A lone phenylalanine, flanked by leucines and an isoleucine, marks the binding site on this Hpt domain-containing protein from Aquimarina. Charged and polar side chains rim the hydrophobic patch, and a 73-residue minibinder lies across it. Nothing here has been tested at the bench: both the structures and the effects on binding are computed.

Target sequence: MSISYDLEKVKELAGGDESFVEILLQTFLEEIPEDLKNMSDAVAVNDAKVAYQYAHKMKPNFQLFGIDVIDHIKRIESWANEEITFDEAKVALLVVEEKAEKAIVSLRELLNK

Starting binder: SRFERTLRHLLRIRRALREEREENGEEDESEEDFERRLRNFLRRILAHVIRFLRRRGVSEEELDDIEEIRDFL

Modelled complex:
Amino acid sequence: MSISYDLEKVKELAGGDESFVEILLQTFLEEIPEDLKNMSDAVAVNDAKVAYQYAHKMKPNFQLFGIDVIDHIKRIESWANEEITFDEAKVALLVVEEKAEKAIVSLRELLNK
Amino acid sequence: SRFERTLRHLLRIRRALREEREENGEEDESEEDFERRLRNFLRRILAHVIRFLRRRGVSEEELDDIEEIRDFL
Repeated sequence: MSISYDLEKVKELAGGDESFVEILLQTFLEEIPEDLKNMSDAVAVNDAKVAYQYAHKMKPNFQLFGIDVIDHIKRIESWANEEITFDEAKVALLVVEEKAEKAIVSLRELLNK
Repeated sequence: SRFERTLRHLLRIRRALREEREENGEEDESEEDFERRLRNFLRRILAHVIRFLRRRGVSEEELDDIEEIRDFL
């Protein structure tokens, strides 16, 4: 079973400062659920420009926590450039949502311990 | 100091994300737009640092000093 996130990069960047790791976790958990919902709503109404904006906004949080969605995020971004279809963007969104939700659950449990 | 530790942490994140962009190749976003989005992300992290420290009882005077980090990003 693959791990939904990776804290090694975050811990290295924090240099052993556990409070800063907690701050990065809080940043992720306060931003990603809402940004994900806003991107999903934009896709539901065929608004590729707004979907692009939220996909782009979320990218650094996903990168820091090693969440394996970057390729799918880029596919959603390419929808705004008309490089993929609406149906293909919806498929990419489902993958992002599945992987991000697993990470959100796991990271909330970690923050609460 | 908290100022120095916070600035160091944010600059390390900035460097890491710049390196990842270069490794992942081109995007449609210009260098200027990327740098603006990166700066905004770092400023959002700084806001969470301030909130976290305030909850831990750090004085508003020190928090005002730490907030000046935004001008270095």

The binder's first helix brings His9, Ile13 and Leu17 to the site, its second brings Phe41, Ile45, Val49 and Phe52, and Glu29 reaches out from the loop between them. Each candidate is compared with the baseline, the best design up to that point. Changes are always in the binder, and target residues are identified as such.

L17F/H48Q is predicted to bind more tightly than the starting design and becomes the baseline. In the first helix, Leu17 reaches only target Gln63, whereas the broader phenylalanine also covers Pro60 and Leu64. In the second, glutamine keeps the histidine's hydrogen bond to target Glu30, adds one to Gln26, and shifts from Thr27 toward Ile23. Either change, or both, could account for the gain.

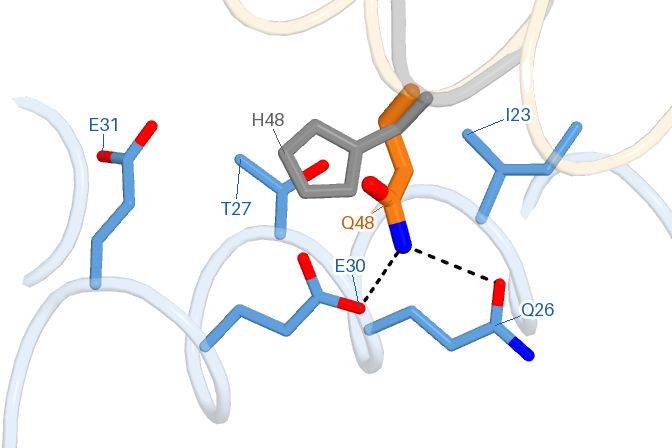
H48Q beside target Ile23, Gln26, Thr27 and Glu30, with the old side chain gray, the new one orange and target residues blue. Throughout, dashed lines are the polar contacts of just the one model drawn; some don't hold up in repeat predictions, and the text doesn't count them.

F52N/S59P leaves predicted binding about the same. Phe52 lies across target Ser19, Glu22 and Ile23. Asparagine keeps Ile23 and hydrogen-bonds to target Gln26, which loses its bond to binder Arg55. Loop position 59 stays clear of the target. The ring at 52 appears dispensable.

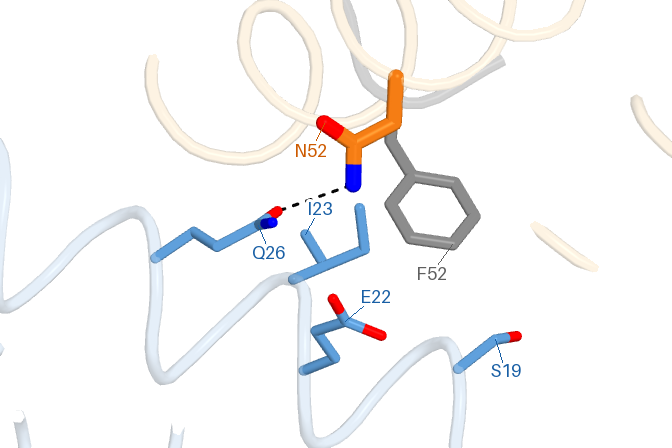
F52N near target Ser19, Glu22, Ile23 and Gln26.

E29Q/F41I is predicted to bind far more weakly. In the baseline, Glu29 hydrogen-bonds to target His56, and Phe41 rests against target Pro60, Asn61 and Leu64. The candidate cannot be placed reliably on the target, so it is unclear whether the lost charge or the lost ring matters more.

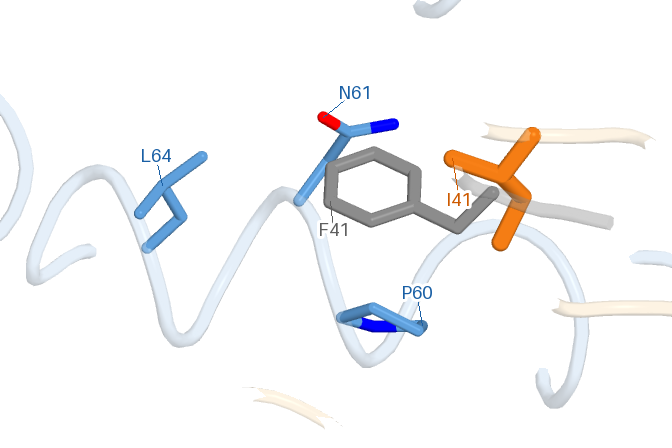
F41I with target Pro60, Asn61 and Leu64.

With E26D/F52N, predicted binding is essentially unchanged. The shorter acid at loop position 26 gives up a salt bridge to target Lys74, and Asn52 again trades broad contact for a hydrogen bond to target Gln26. Binder Arg51 also loses its bridge to target Glu30, suggesting that neither ion pair is essential.

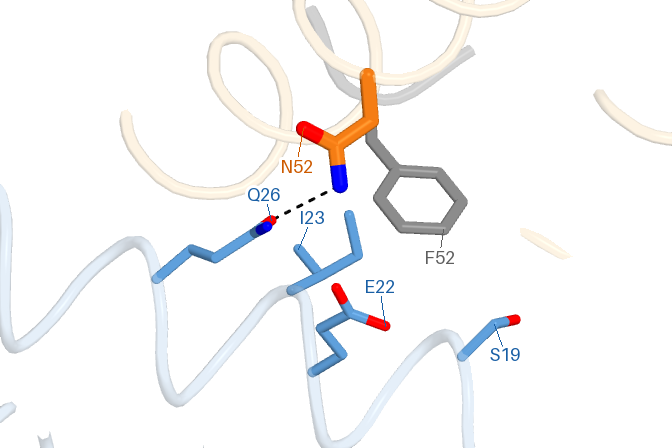
F52N among target Ser19, Glu22, Ile23 and Gln26.

The candidate H9V/R12W is predicted to bind more weakly. Valine keeps the contacts of His9 with target Ala14 and Phe20 but cannot hydrogen-bond to Asp17. Arg12 lies against target Leu13, while tryptophan only grazes Leu13 and Gly15. A new salt bridge from binder Arg5 to target Asp17 apparently fails to make up the difference.

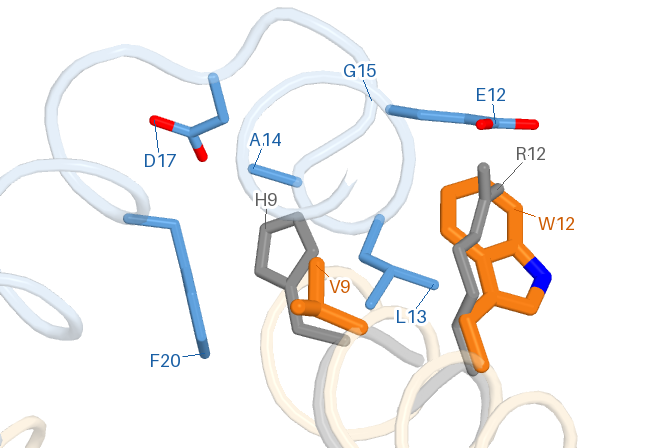
H9V and R12W near target Leu13, Ala14, Gly15, Asp17 and Phe20.

For I13L/F52I, the prediction is much weaker binding. Ile13 meets target Leu13, Phe20 and Leu24; leucine, the same size but branched differently, misses Leu24. Ile52 retains only target Ile23. Since position 52 tolerates asparagine, suspicion falls on the fit at 13, though the pair does not isolate it.

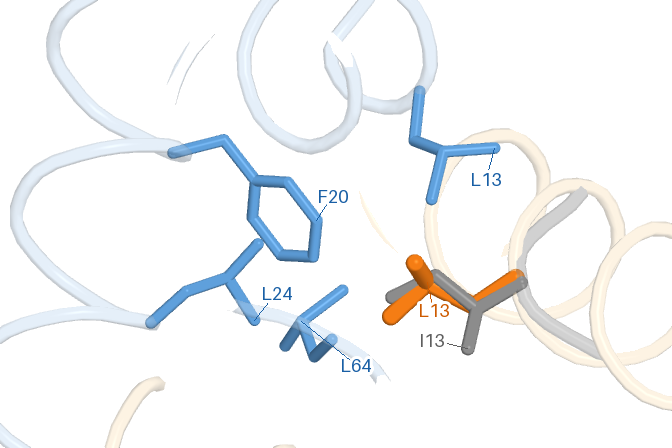
I13L against target Leu13, Phe20 and Leu24.

E29A/I45F is also predicted to bind far more weakly. Alanine cannot make the bond from Glu29 to target His56, and a ring may be too bulky where Ile45 meets target Phe20 and Leu24. No dependable model of the complex emerges to test either explanation.

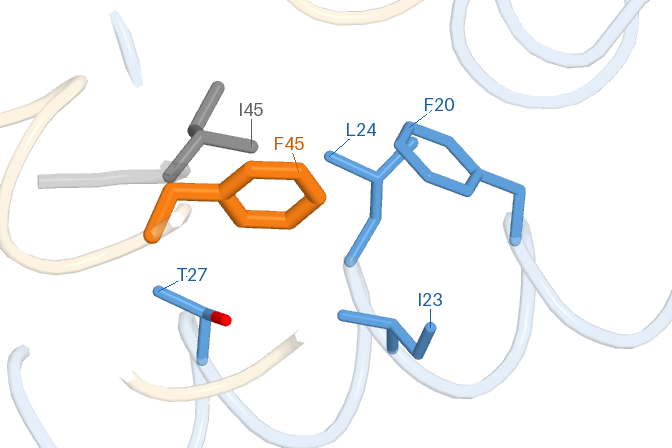
I45F with target Phe20, Ile23, Leu24 and Thr27.

Q48E/F52S makes little difference to predicted binding. Glu48 stays against target Ile23 and Gln26, but loses the glutamine's hydrogen bonds and brings a negative charge near target Glu30. Ser52 merely brushes target Ile23. Both positions seem forgiving, perhaps because water can screen charges and replace contacts at the rim.

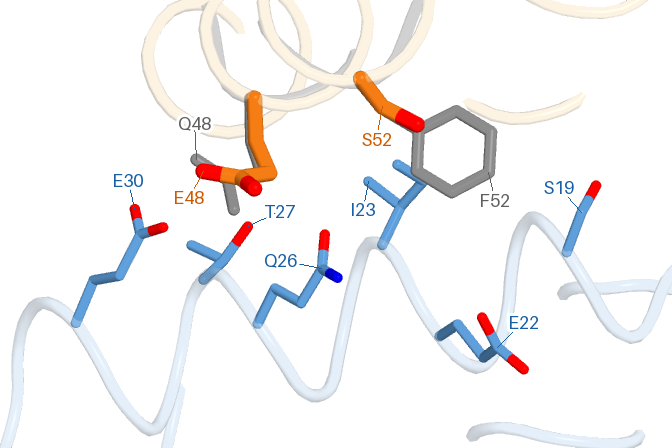
Q48E and F52S near target Ser19, Ile23, Gln26 and Glu30.

Far weaker binding is predicted for R12L/F17T. Leucine hardly reaches target Leu13, which the longer Arg12 lies along. Threonine loses the hold of Phe17 on target Pro60, Gln63 and Leu64. The first helix thus loosens at two places, which plausibly explains the drop.

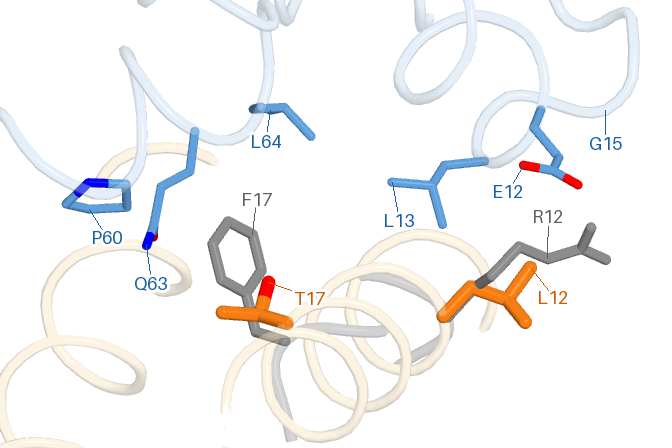
R12L and F17T with target Leu13, Pro60, Gln63 and Leu64.

I13W/F52Y is predicted to bind much more weakly. Tryptophan meets the same target residues as Ile13, and Tyr52 gives up target Glu22 while adding a hydrogen bond to Ser19. However, binder His9 parts from target Asp17, and binder Phe17 from target Gln63. The bulky indole may be displacing its neighbours along the helix.

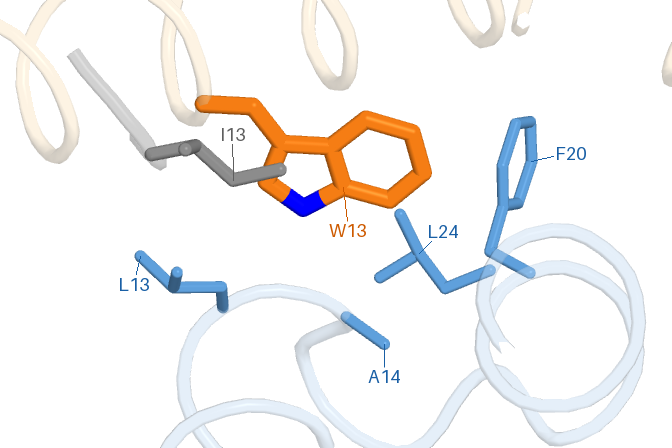
I13W against target Leu13, Phe20 and Leu24.

With F17V/E26F, binding is predicted to weaken. Valine, like threonine, falls short of target Pro60, Gln63 and Leu64, and Phe26 finds nothing to replace the bridge to target Lys74. That bridge has already proved expendable, so the short side chain at 17 is the likelier cause.

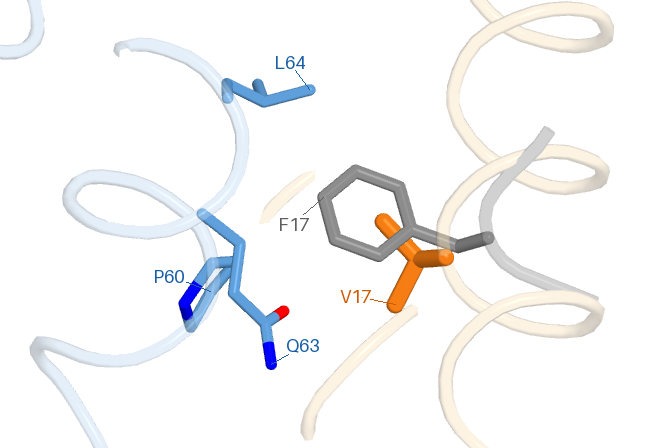
F17V with target Pro60, Gln63 and Leu64.

E29P/F41H is predicted to bind far more weakly. Proline loses the link to target His56. His41 hydrogen-bonds to target Glu31 and abandons the Pro60, Asn61 and Leu64 surface that phenylalanine covers. A polar ring is probably a poor match for that largely nonpolar spot, although the loop change may share the blame.

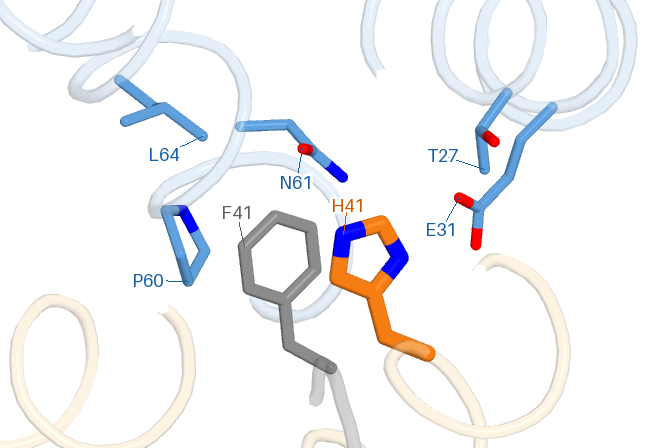
F41H near target Glu31, Pro60, Asn61 and Leu64.

The pair R44F/F52Y brings a large drop in predicted binding. Arg44, in the second helix, forms a salt bridge with target Glu31 and a hydrogen bond to the backbone of target Lys57. Phenylalanine touches target Thr27 and Glu31 but can supply neither bond. Tyr52 again bonds to target Ser19, and because it appears in two much weaker candidates, it cannot be cleared.

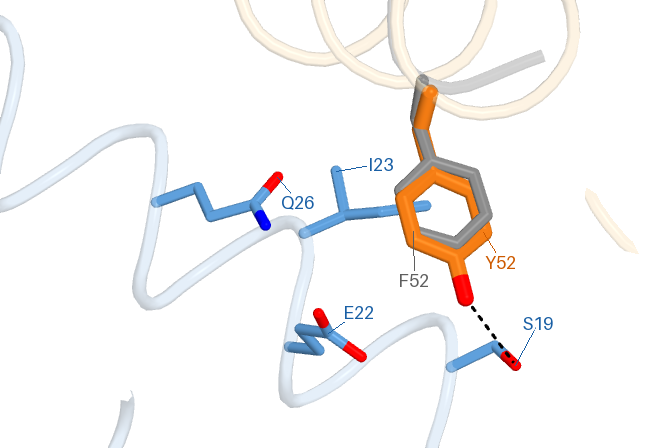
F52Y beside target Ser19, Glu22, Ile23 and Gln26.

F41M/R55L, too, is predicted to bind far more weakly. Methionine keeps only target Pro60 of the phenylalanine's partners, and Leu55 drops the hydrogen bond to target Gln26. The Asn52 candidates lose that bond without penalty, though they form a substitute. With Glu29 intact here, the case for a ring at 41 grows.

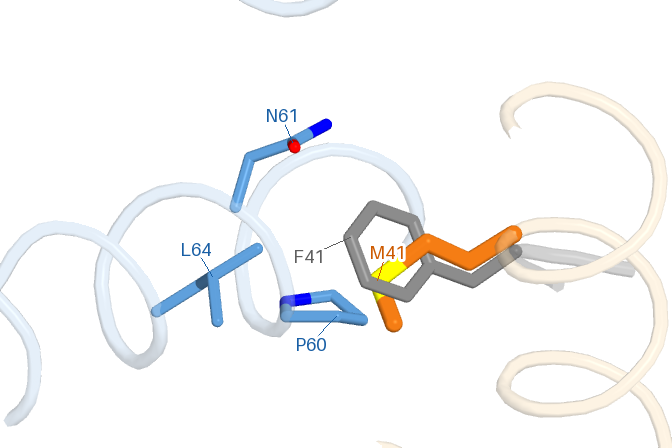
F41M with target Pro60, Asn61 and Leu64.

F17L/R37Q is predicted to bind about as tightly as the baseline. Leucine makes only light contact with target Pro60, Gln63 and Leu64. In the second helix, Gln37 stays against target His56 while removing the arginine's positive charge from beside target Lys59. Relief of repulsion may offset looser packing, or both effects may be small.

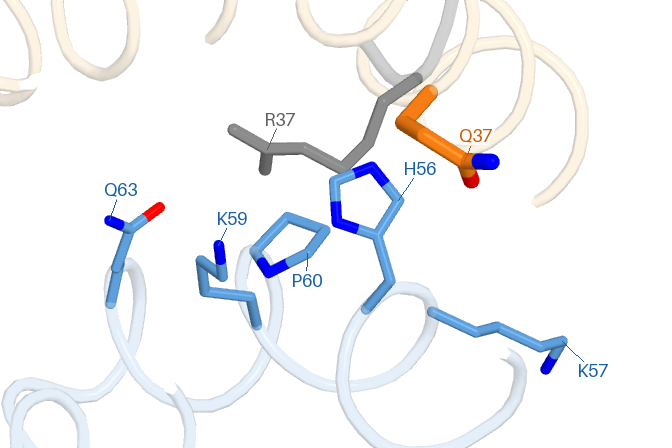
R37Q near target His56, Lys57 and Lys59.

R37S/V49A is predicted to bind more tightly and is carried forward as the baseline. Serine scarcely reaches target His56, but it too removes the charge near target Lys59. Ala49 keeps the valine's contact with target Ile23. Less repulsion or closer seating of the second helix could be responsible, as no new contact explains the gain.

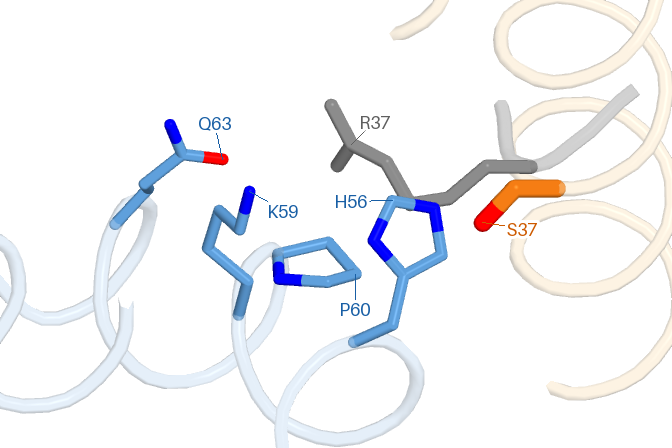
R37S near target His56, Lys59 and Pro60.

E26D/D28S has no appreciable effect on predicted binding. In this baseline neither loop position engages the target consistently, before or after the change, which fits the outcome.

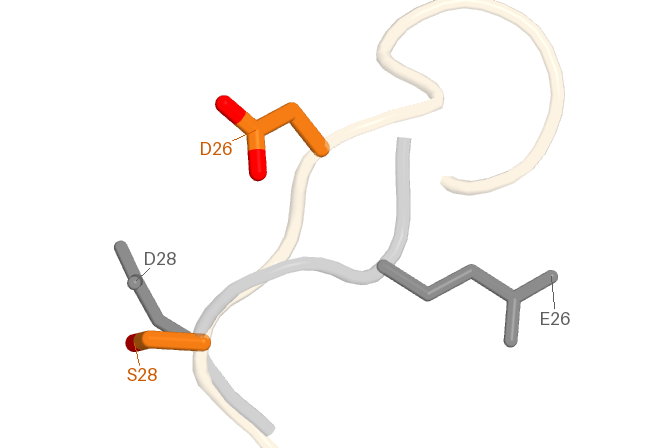
E26D and D28S, with the old binder laid onto the new pose and no target residue close enough to draw.

For F41A/A49S, binding is predicted to be far weaker. Ser49 still meets target Ile23, but Ala41 loses touch with target Pro60, Asn61 and Leu64. New polar links from binder Glu20 to target Gln63 and from binder Glu26 to target Lys59 do not compensate. The missing ring is the likeliest cause, although a hydroxyl beside isoleucine may also cost something.

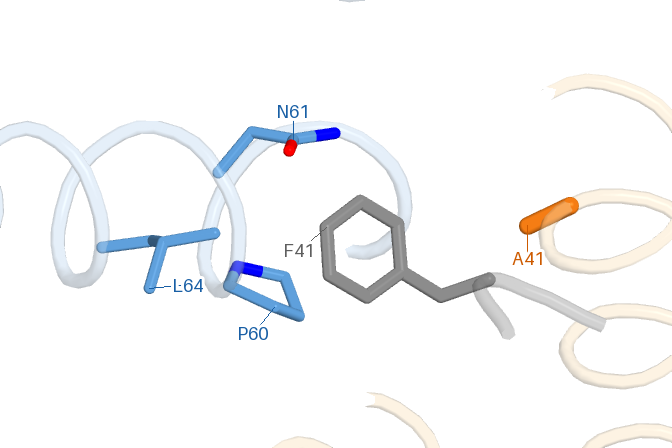
F41A with target Pro60, Asn61 and Leu64.

F17W/F52L is predicted to bind more weakly. Tryptophan keeps the phenylalanine's partners, reaches target Lys9 and hydrogen-bonds to target Gln63, while Leu52 lets go of target Ser19. Binder Ile13 slips off target Leu24, hinting that the larger ring gains its contacts at the expense of the hydrophobic centre.

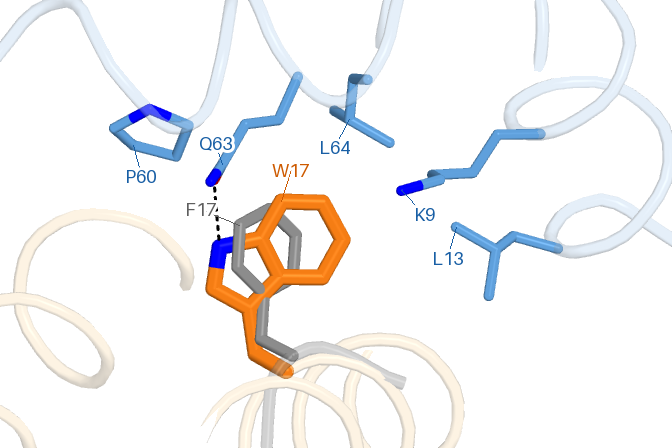
F17W among target Lys9, Pro60, Gln63 and Leu64.

The best design overall carries L17F/R37S/H48Q/V49A. It is predicted to bind more tightly than the starting binder, and its interface is modelled with confidence.

Final binder: SRFERTLRHLLRIRRAFREEREENGEEDESEEDFERSLRNFLRRILAQAIRFLRRRGVSEEELDDIEEIRDFL

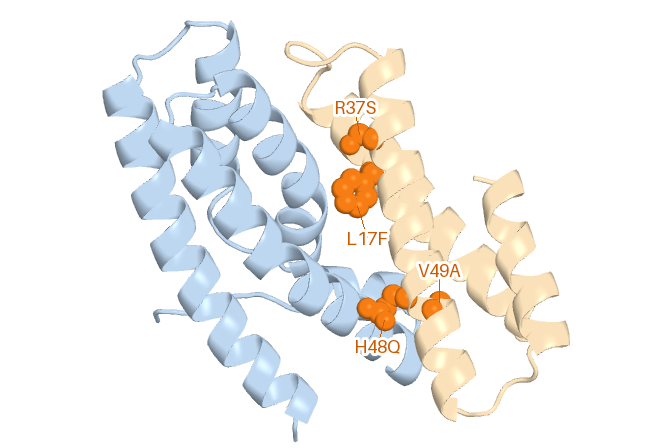
The final complex, with the target pale blue, the binder pale orange and side chains that differ from the start shown as orange spheres.

The predictions favor a closely fitted hydrophobic centre, though changes made in pairs leave each position's share an inference. Isoleucines at binder positions 13 and 45 suit target Phe20 and Leu24. Phe41 over target Pro60 and Leu64 has the strongest support, since every candidate that replaces it is predicted to bind far more weakly. Position 17 suits phenylalanine and can accept leucine, while alanine suffices at 49 against target Ile23.

Around that centre, the predictions favor keeping His9 by target Asp17, Arg12 along target Leu13, Glu29 by target His56 and Arg44 by target Glu31, with a small neutral residue at 37 near target Lys59. Glutamine serves well at 48, position 52 accepts small polar residues, and loop positions 26 and 28 appear permissive. They disfavor reshaping or enlarging the central isoleucines, placing a short side chain or tryptophan at 17, and giving up central packing for extra hydrogen bonds at the rim.